Designing a nanobody against bacterial ferredoxin

The target is a bacterial ferredoxin: MSDLCTISFPATDYPPLTLQPHQNLSEHLTIQNSPVLFGCRTGICGTCLVEVFGEISPPQLDEQEMLETLAPQQPNARLACQLNCTKNIEIRRLEK

The starting nanobody, numbered sequentially along its chain: EVQLVESGGGLVQAGGSLRLSCVASGIIGERILWAWYRQPPGNERDWVATILKTKPHYADSVKGRFTVSRDNAKNTLYLQMNSLEPEDTATYYCWDNEDYIWGQGTLVTVSS

The predicted pose of the binder on its target:
């Protein structure tokens, strides 16, 4: 039995979503069910930039380079289209 | 406080061109990432283009026909739409990832 992964969106009206482990967020999150917007879905355009809290795989090298450009010194910034859900996490908009 | 206002929409025949503008007011600091989305009648809002600093990115359906650009002195994002097709008919929205806000939209109608 695989454990489910719950994604919550604190400080929004969106209810939590539940995914199977290792499912990619961009394949399941939409403009209707989440505050997250996607663009290219390949990690190059930055449209899906968010903060993520909880246990999740660290960014690969290409994502890390993008995050250093988009959100320097923001340790929880991630590109949502590059995330696979494995544990329960929170997603928030990136605050300035 | 921050507002995005789109303009430039209208009725155009297939093969025509339009230039959309999105003016941001009430902003402070540099805007790193701006995007255009569109919502065709009866459908969900879809990504059109993002400009990351000066680097544009496009949805496959508009590559080669649309050009996104920005003028930081005017706090304005542009979308140049060429070779318009009826399936480009939609309300076009500007989106700003700094404040996570949408504009009110501007309607583009492409007739055959």

All structures and binding effects here are computed, and only experiments could confirm them.

1. The first round combines L33N in CDR1, T50I in CDR2, and D99T and Y100M in CDR3. Computed binding goes down sharply. Originally, the binder's Leu33 and Thr50 meet the target around Thr47, and its Tyr100 rests against target Arg93. The variant cannot be placed reliably, so we cannot single out a cause.

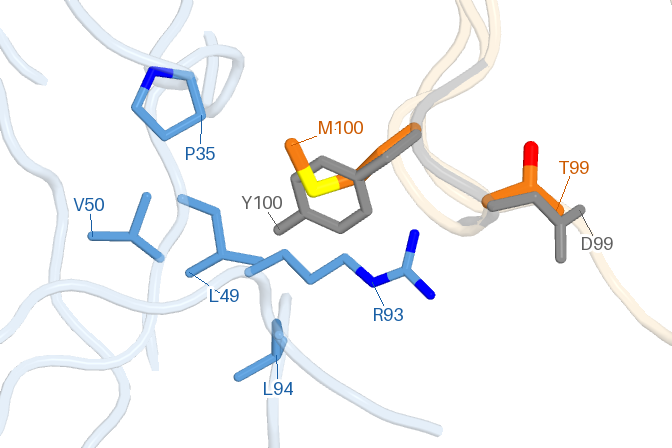
Y100M and D99T, laid onto the earlier pose near target Leu49, Arg93 and Leu94, with old side chains gray, new ones orange and target residues blue. Dashes in these pictures mark polar contacts in a single prediction; the text follows the consensus of the predictions, so the two can differ.

2. Next comes K53Q, in CDR2. The predicted effect is neutral. Lysine and glutamine both just graze target Thr69, which suggests the positive charge contributes little. We keep the starting design.

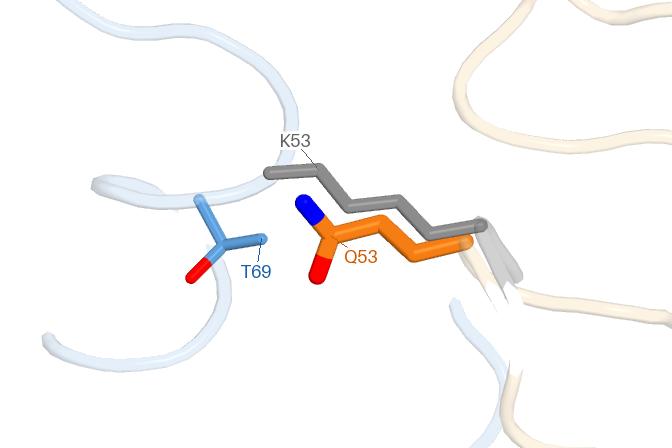
K53Q beside target Thr69.

3. Pairing L52K in CDR2 with Y100F gives a poorer predicted binder. The binder's Leu52 had nestled against target Met66 and Leu70, a hydrophobic patch where a charge is probably unwelcome, while phenylalanine lacks tyrosine's hydroxyl. With no trustworthy pose for the variant, either change could be responsible.

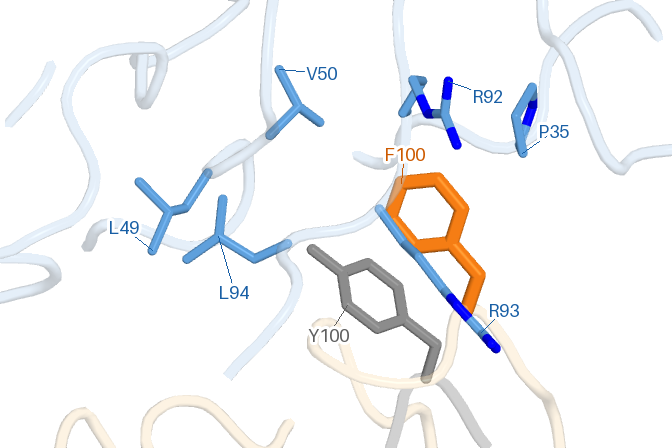
Y100F near target Pro35, Leu49, Arg93 and Leu94.

4. With W95I, at the base of CDR3, computed binding goes up. Isoleucine touches target Leu37, as tryptophan did, but its neighbors shift. The binder's Tyr37 trades target Leu37 for Ile31, and its Tyr100 gains Leu37 while losing a hydrogen bond to the Leu94 backbone. Perhaps the smaller side chain lets this hydrophobic cluster settle. This becomes the best design so far.

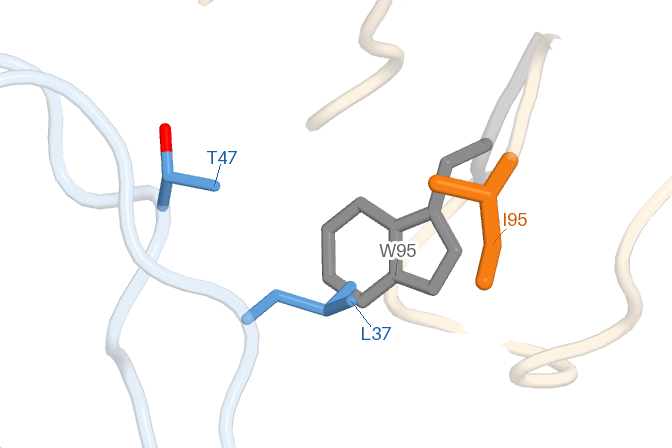
W95I with target Leu37 and Thr47.

5. This round tries K53L, and computed binding holds steady. Leucine only brushes target Thr69, so a hydrophobic side chain apparently finds little to bury itself against. Lysine stays.

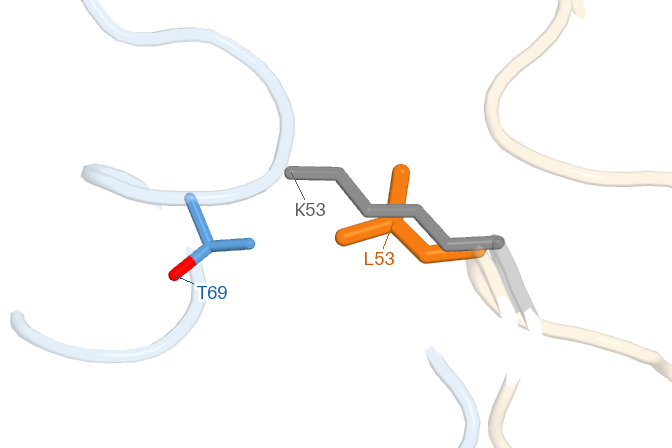
K53L beside target Thr69.

6. For L52V with Y100V, the predicted effect is negative. Valine at binder position 52 still reaches target Leu70. At position 100 it keeps target Arg93, but gives up tyrosine's contact with Leu37 and its current hydrogen bond, to the Leu49 backbone. The binder's His57 also lets go of target Ile44. Valine may be too short to replace the ring, though these changes are not separated.

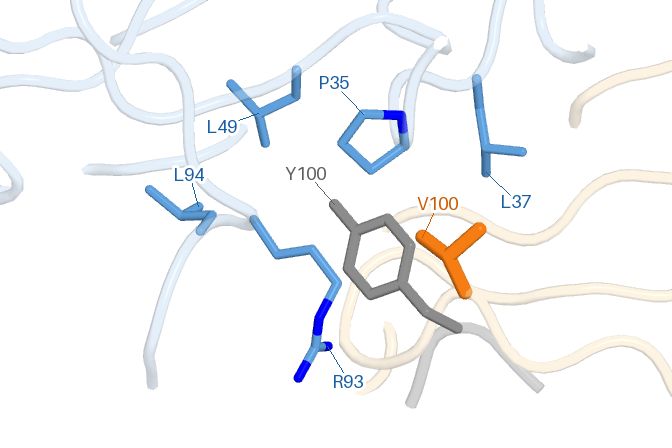
Y100V among target Leu37, Leu49 and Arg93.

7. Now we take N97L and E98D, both in CDR3. The variant is a better predicted binder. The binder's Asn97 hardly met the target, whereas leucine sits against target Thr47. Its Glu98 merely leaned on target Lys96 in the preceding design, whereas the shorter aspartate forms a salt bridge. Added packing and charge pairing could both help, and we carry both changes forward.

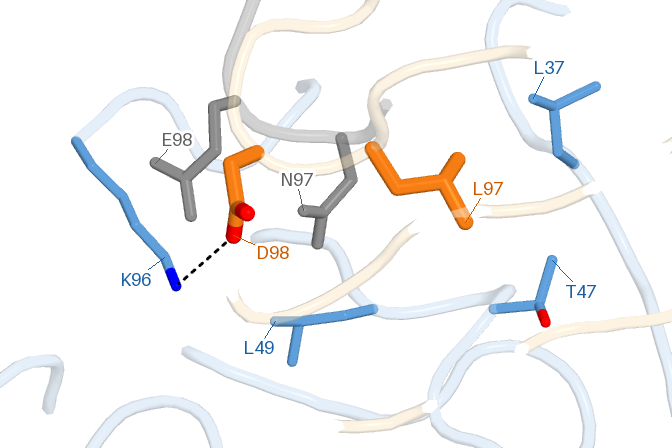
N97L and E98D with target Leu37, Thr47, Leu49 and Lys96.

8. With I28T in CDR1, H57N in CDR2, and I95W and L97H in CDR3, computed binding goes down. Binder position 28 stays clear of the target, and Asn57 preserves histidine's contacts with target Ile44 and Cys45. Trp95 presses on target Leu37, while His97 leaves Thr47 for Leu49, hydrogen bonding to its backbone. Restoring tryptophan is a plausible cause, given round 4, but it is not tested alone here.

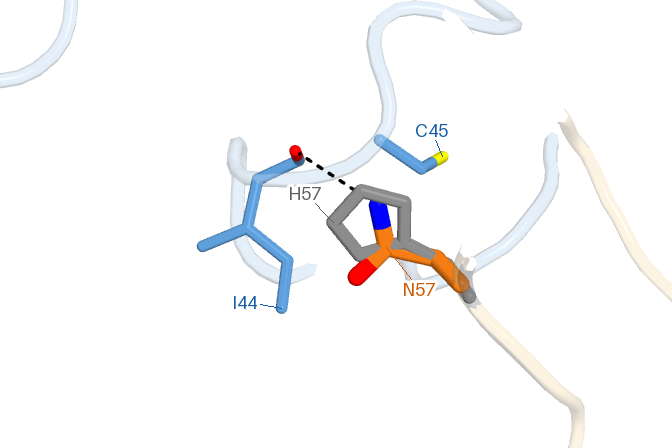
H57N against target Ile44 and Cys45.

9. K53Q together with Y100K has a negative predicted effect. The binder's Gln53 again skims target Thr69. Its Lys100 only grazes target Leu37, Leu49 and Arg93, where tyrosine lay firmly against Leu37 and Arg93. Since K53Q was neutral earlier, Y100K is the likelier cause: it replaces a broad ring with a flexible, positive chain beside an arginine.

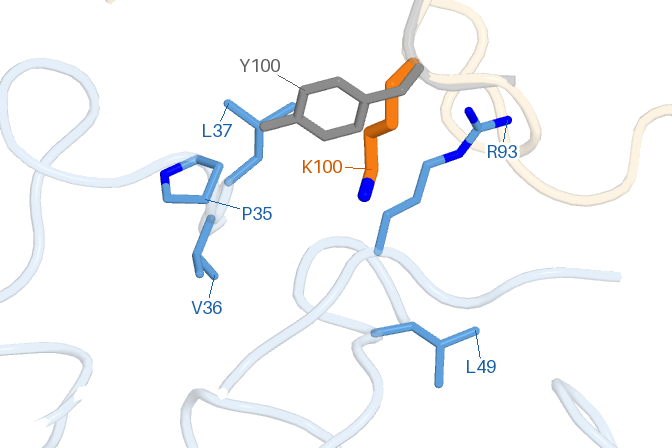
Y100K near target Leu37, Leu49 and Arg93.

10. This round brings I28T, K55R and H57T in CDR2, and D99L in CDR3, and computed binding goes up. The binder's Arg55 hydrogen bonds to the target's Ile44 backbone, which Lys55 did not engage. Thr57 gives up histidine's bond to that backbone but still covers target Ile44 and Cys45. Thr28 stays off the target, and Leu99 lightly touches target Glu95 and Lys96. Next door, the binder's Asp98 gains a backbone-to-backbone hydrogen bond with that lysine. The changes share the credit, and all enter the best design so far.

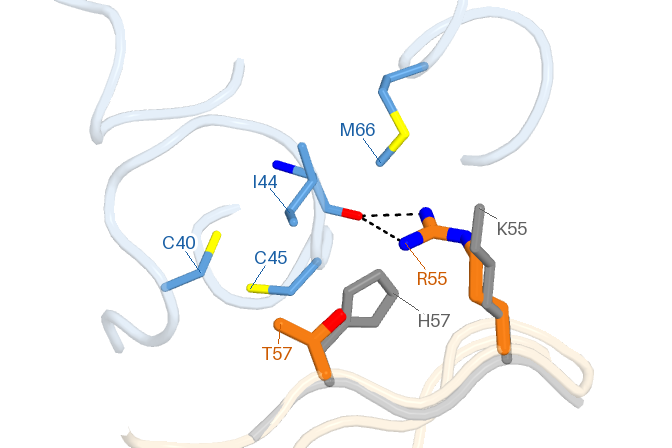
H57T and K55R near target Cys40, Ile44, Cys45 and Met66.

11. T50I, on its own, makes a much poorer predicted binder. The binder's Thr50 touches target Cys45 and hydrogen bonds to Thr47. Isoleucine touches both, but has no hydroxyl to make that bond. Farther off, binder Leu33 loses target Leu70, and binder Asp98 loses its backbone bond to Lys96. The site seems to need threonine's small, polar shape, so we keep it.

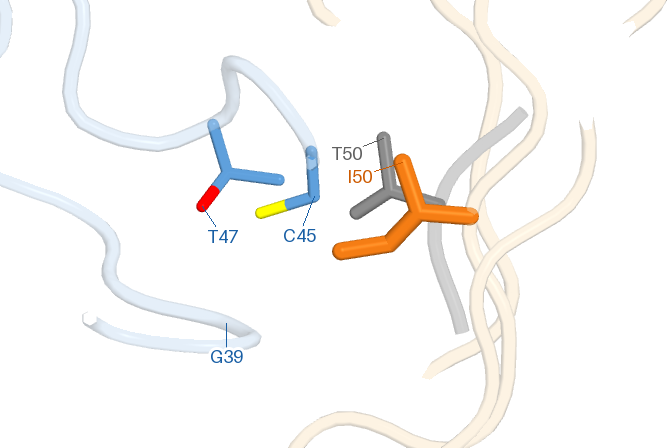
T50I with target Gly39, Cys45 and Thr47.

12. K53G leaves computed binding essentially unchanged. Removing this binder side chain ends the faint contact with target Thr69, which evidently matters little. We retain lysine.

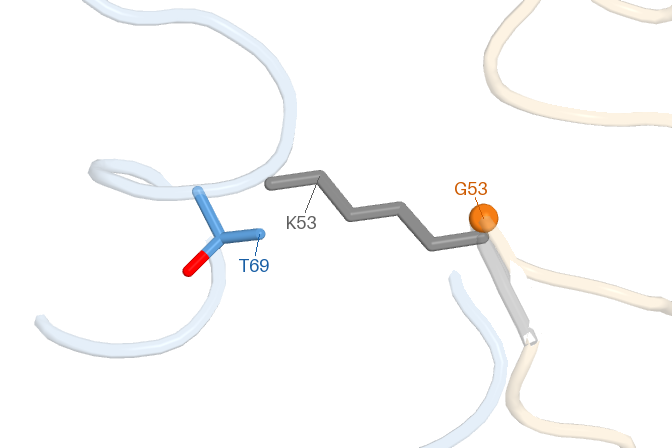
K53G beside target Thr69.

13. Here we combine I32M in CDR1 with R55K, T57Q and Y100R. The predicted effect is strongly negative. The binder's Met32 reaches target Leu70, and Gln57 keeps threonine's contacts, but Lys55 drops the bond to the target's Ile44 backbone. Arg100 still bonds to the target's Leu49 backbone and touches Arg93, yet loses Leu37. The backbone bond from binder Asp98 to target Lys96 also goes. These losses may add up.

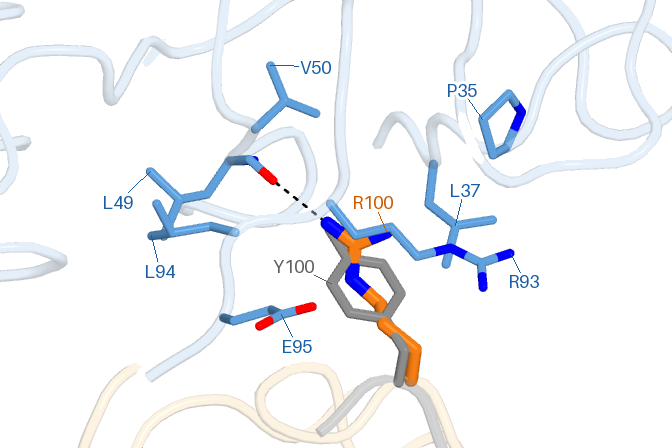
Y100R among target Leu37, Leu49, Arg93 and Leu94.

14. With L52V and Y100R, computed binding goes down steeply. The binder's Val52 holds target Leu70 but falls short of Met66. This time Arg100 keeps target Leu37, loses Arg93, and bonds to the backbone of Pro35 instead of Leu49. Arginine seems unable to cover both residues that tyrosine spans, although the shortened side chain at 52 may contribute too.

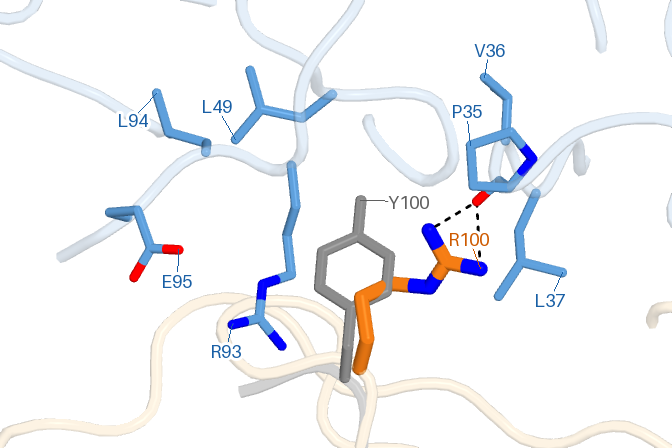
Y100R near target Pro35, Leu37, Leu49 and Arg93.

15. The combination of I32M, L33I, T50D and I95L is a far poorer predicted binder. The binder's Met32 only skims target Thr69 and Leu70, Ile33 keeps Gly46 but loses Leu70, and Leu95 sits against Leu37. Asp50 retains the Cys45 contact and the hydrogen bond to Thr47, so that bond does not guarantee a good result. Burying a charge there may be costly, but the contacts do not settle the cause.

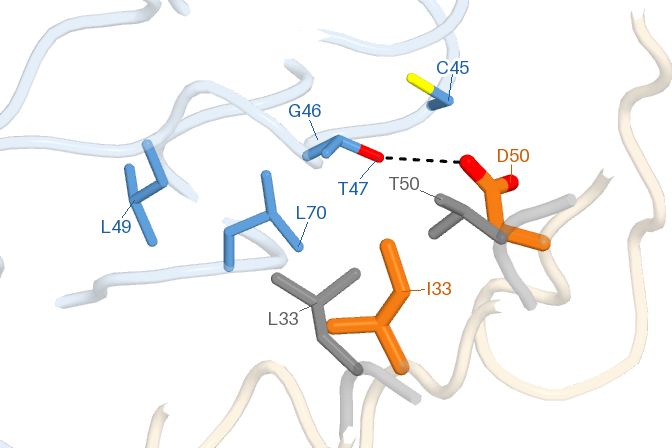
L33I and T50D with target Cys45, Gly46, Thr47 and Leu70.

16. For W34M, in CDR1, the predicted effect is negligible. Neither side chain makes lasting contact with the target, which probably explains the indifference. Tryptophan stays.

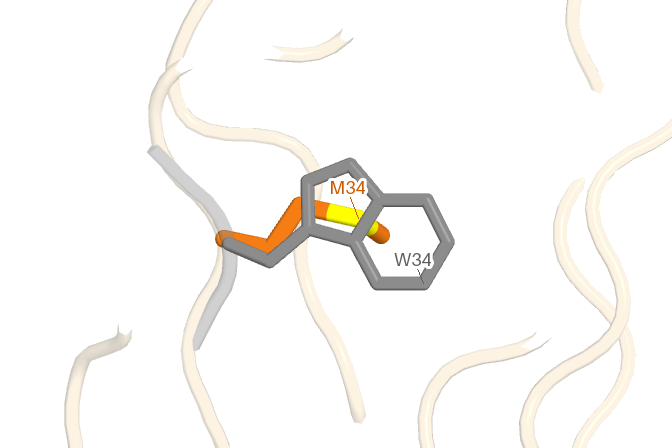
W34M, with no target residue close enough to draw.

The best design overall comes from round 10 and carries I28T, K55R, H57T, W95I, N97L, E98D and D99L. It is a far better predicted binder than the start, with moderate confidence in its modelled interface.

Its sequence is: EVQLVESGGGLVQAGGSLRLSCVASGITGERILWAWYRQPPGNERDWVATILKTRPTYADSVKGRFTVSRDNAKNTLYLQMNSLEPEDTATYYCIDLDLYIWGQGTLVTVSS

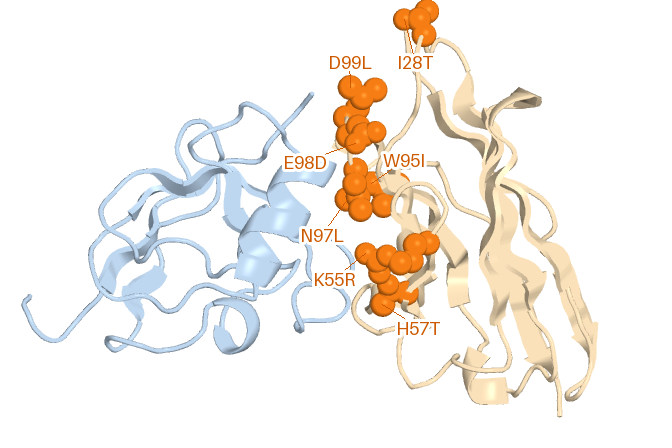
The final complex, with the target pale blue, the binder pale orange and side chains that differ from the start as orange spheres.

So what does this ferredoxin want? Along its loop from Ile44 to Thr47, the predictions favor a small, neutral hydrogen-bonding side chain at binder position 50, namely threonine. Around it, they favor Arg55 reaching the backbone, with Thr57 and Leu97 packing, although those arrived alongside other changes. The binder's Leu33 and Leu52 supply hydrophobic cover for target Met66 and Leu70, and its Asp98 offers a negative charge to target Lys96.

Around target Ile31 and Leu37, the predictions favor isoleucine over tryptophan at binder position 95, and tyrosine at 100 to span target Leu37 and Arg93. The framework takes part too, though it was never varied: binder Tyr37, Arg45 and Trp102 meet this patch, and Trp47 covers target Gly39 and Cys40.

The predictions argue most directly against isoleucine at binder position 50. Every variant replacing Leu33, Leu52 or Tyr100 also fares worse, always in combination, so avoid shortening the latter two or giving them a positive charge. Binder positions 34 and 53 tolerate the changes tried and offer no predicted gain.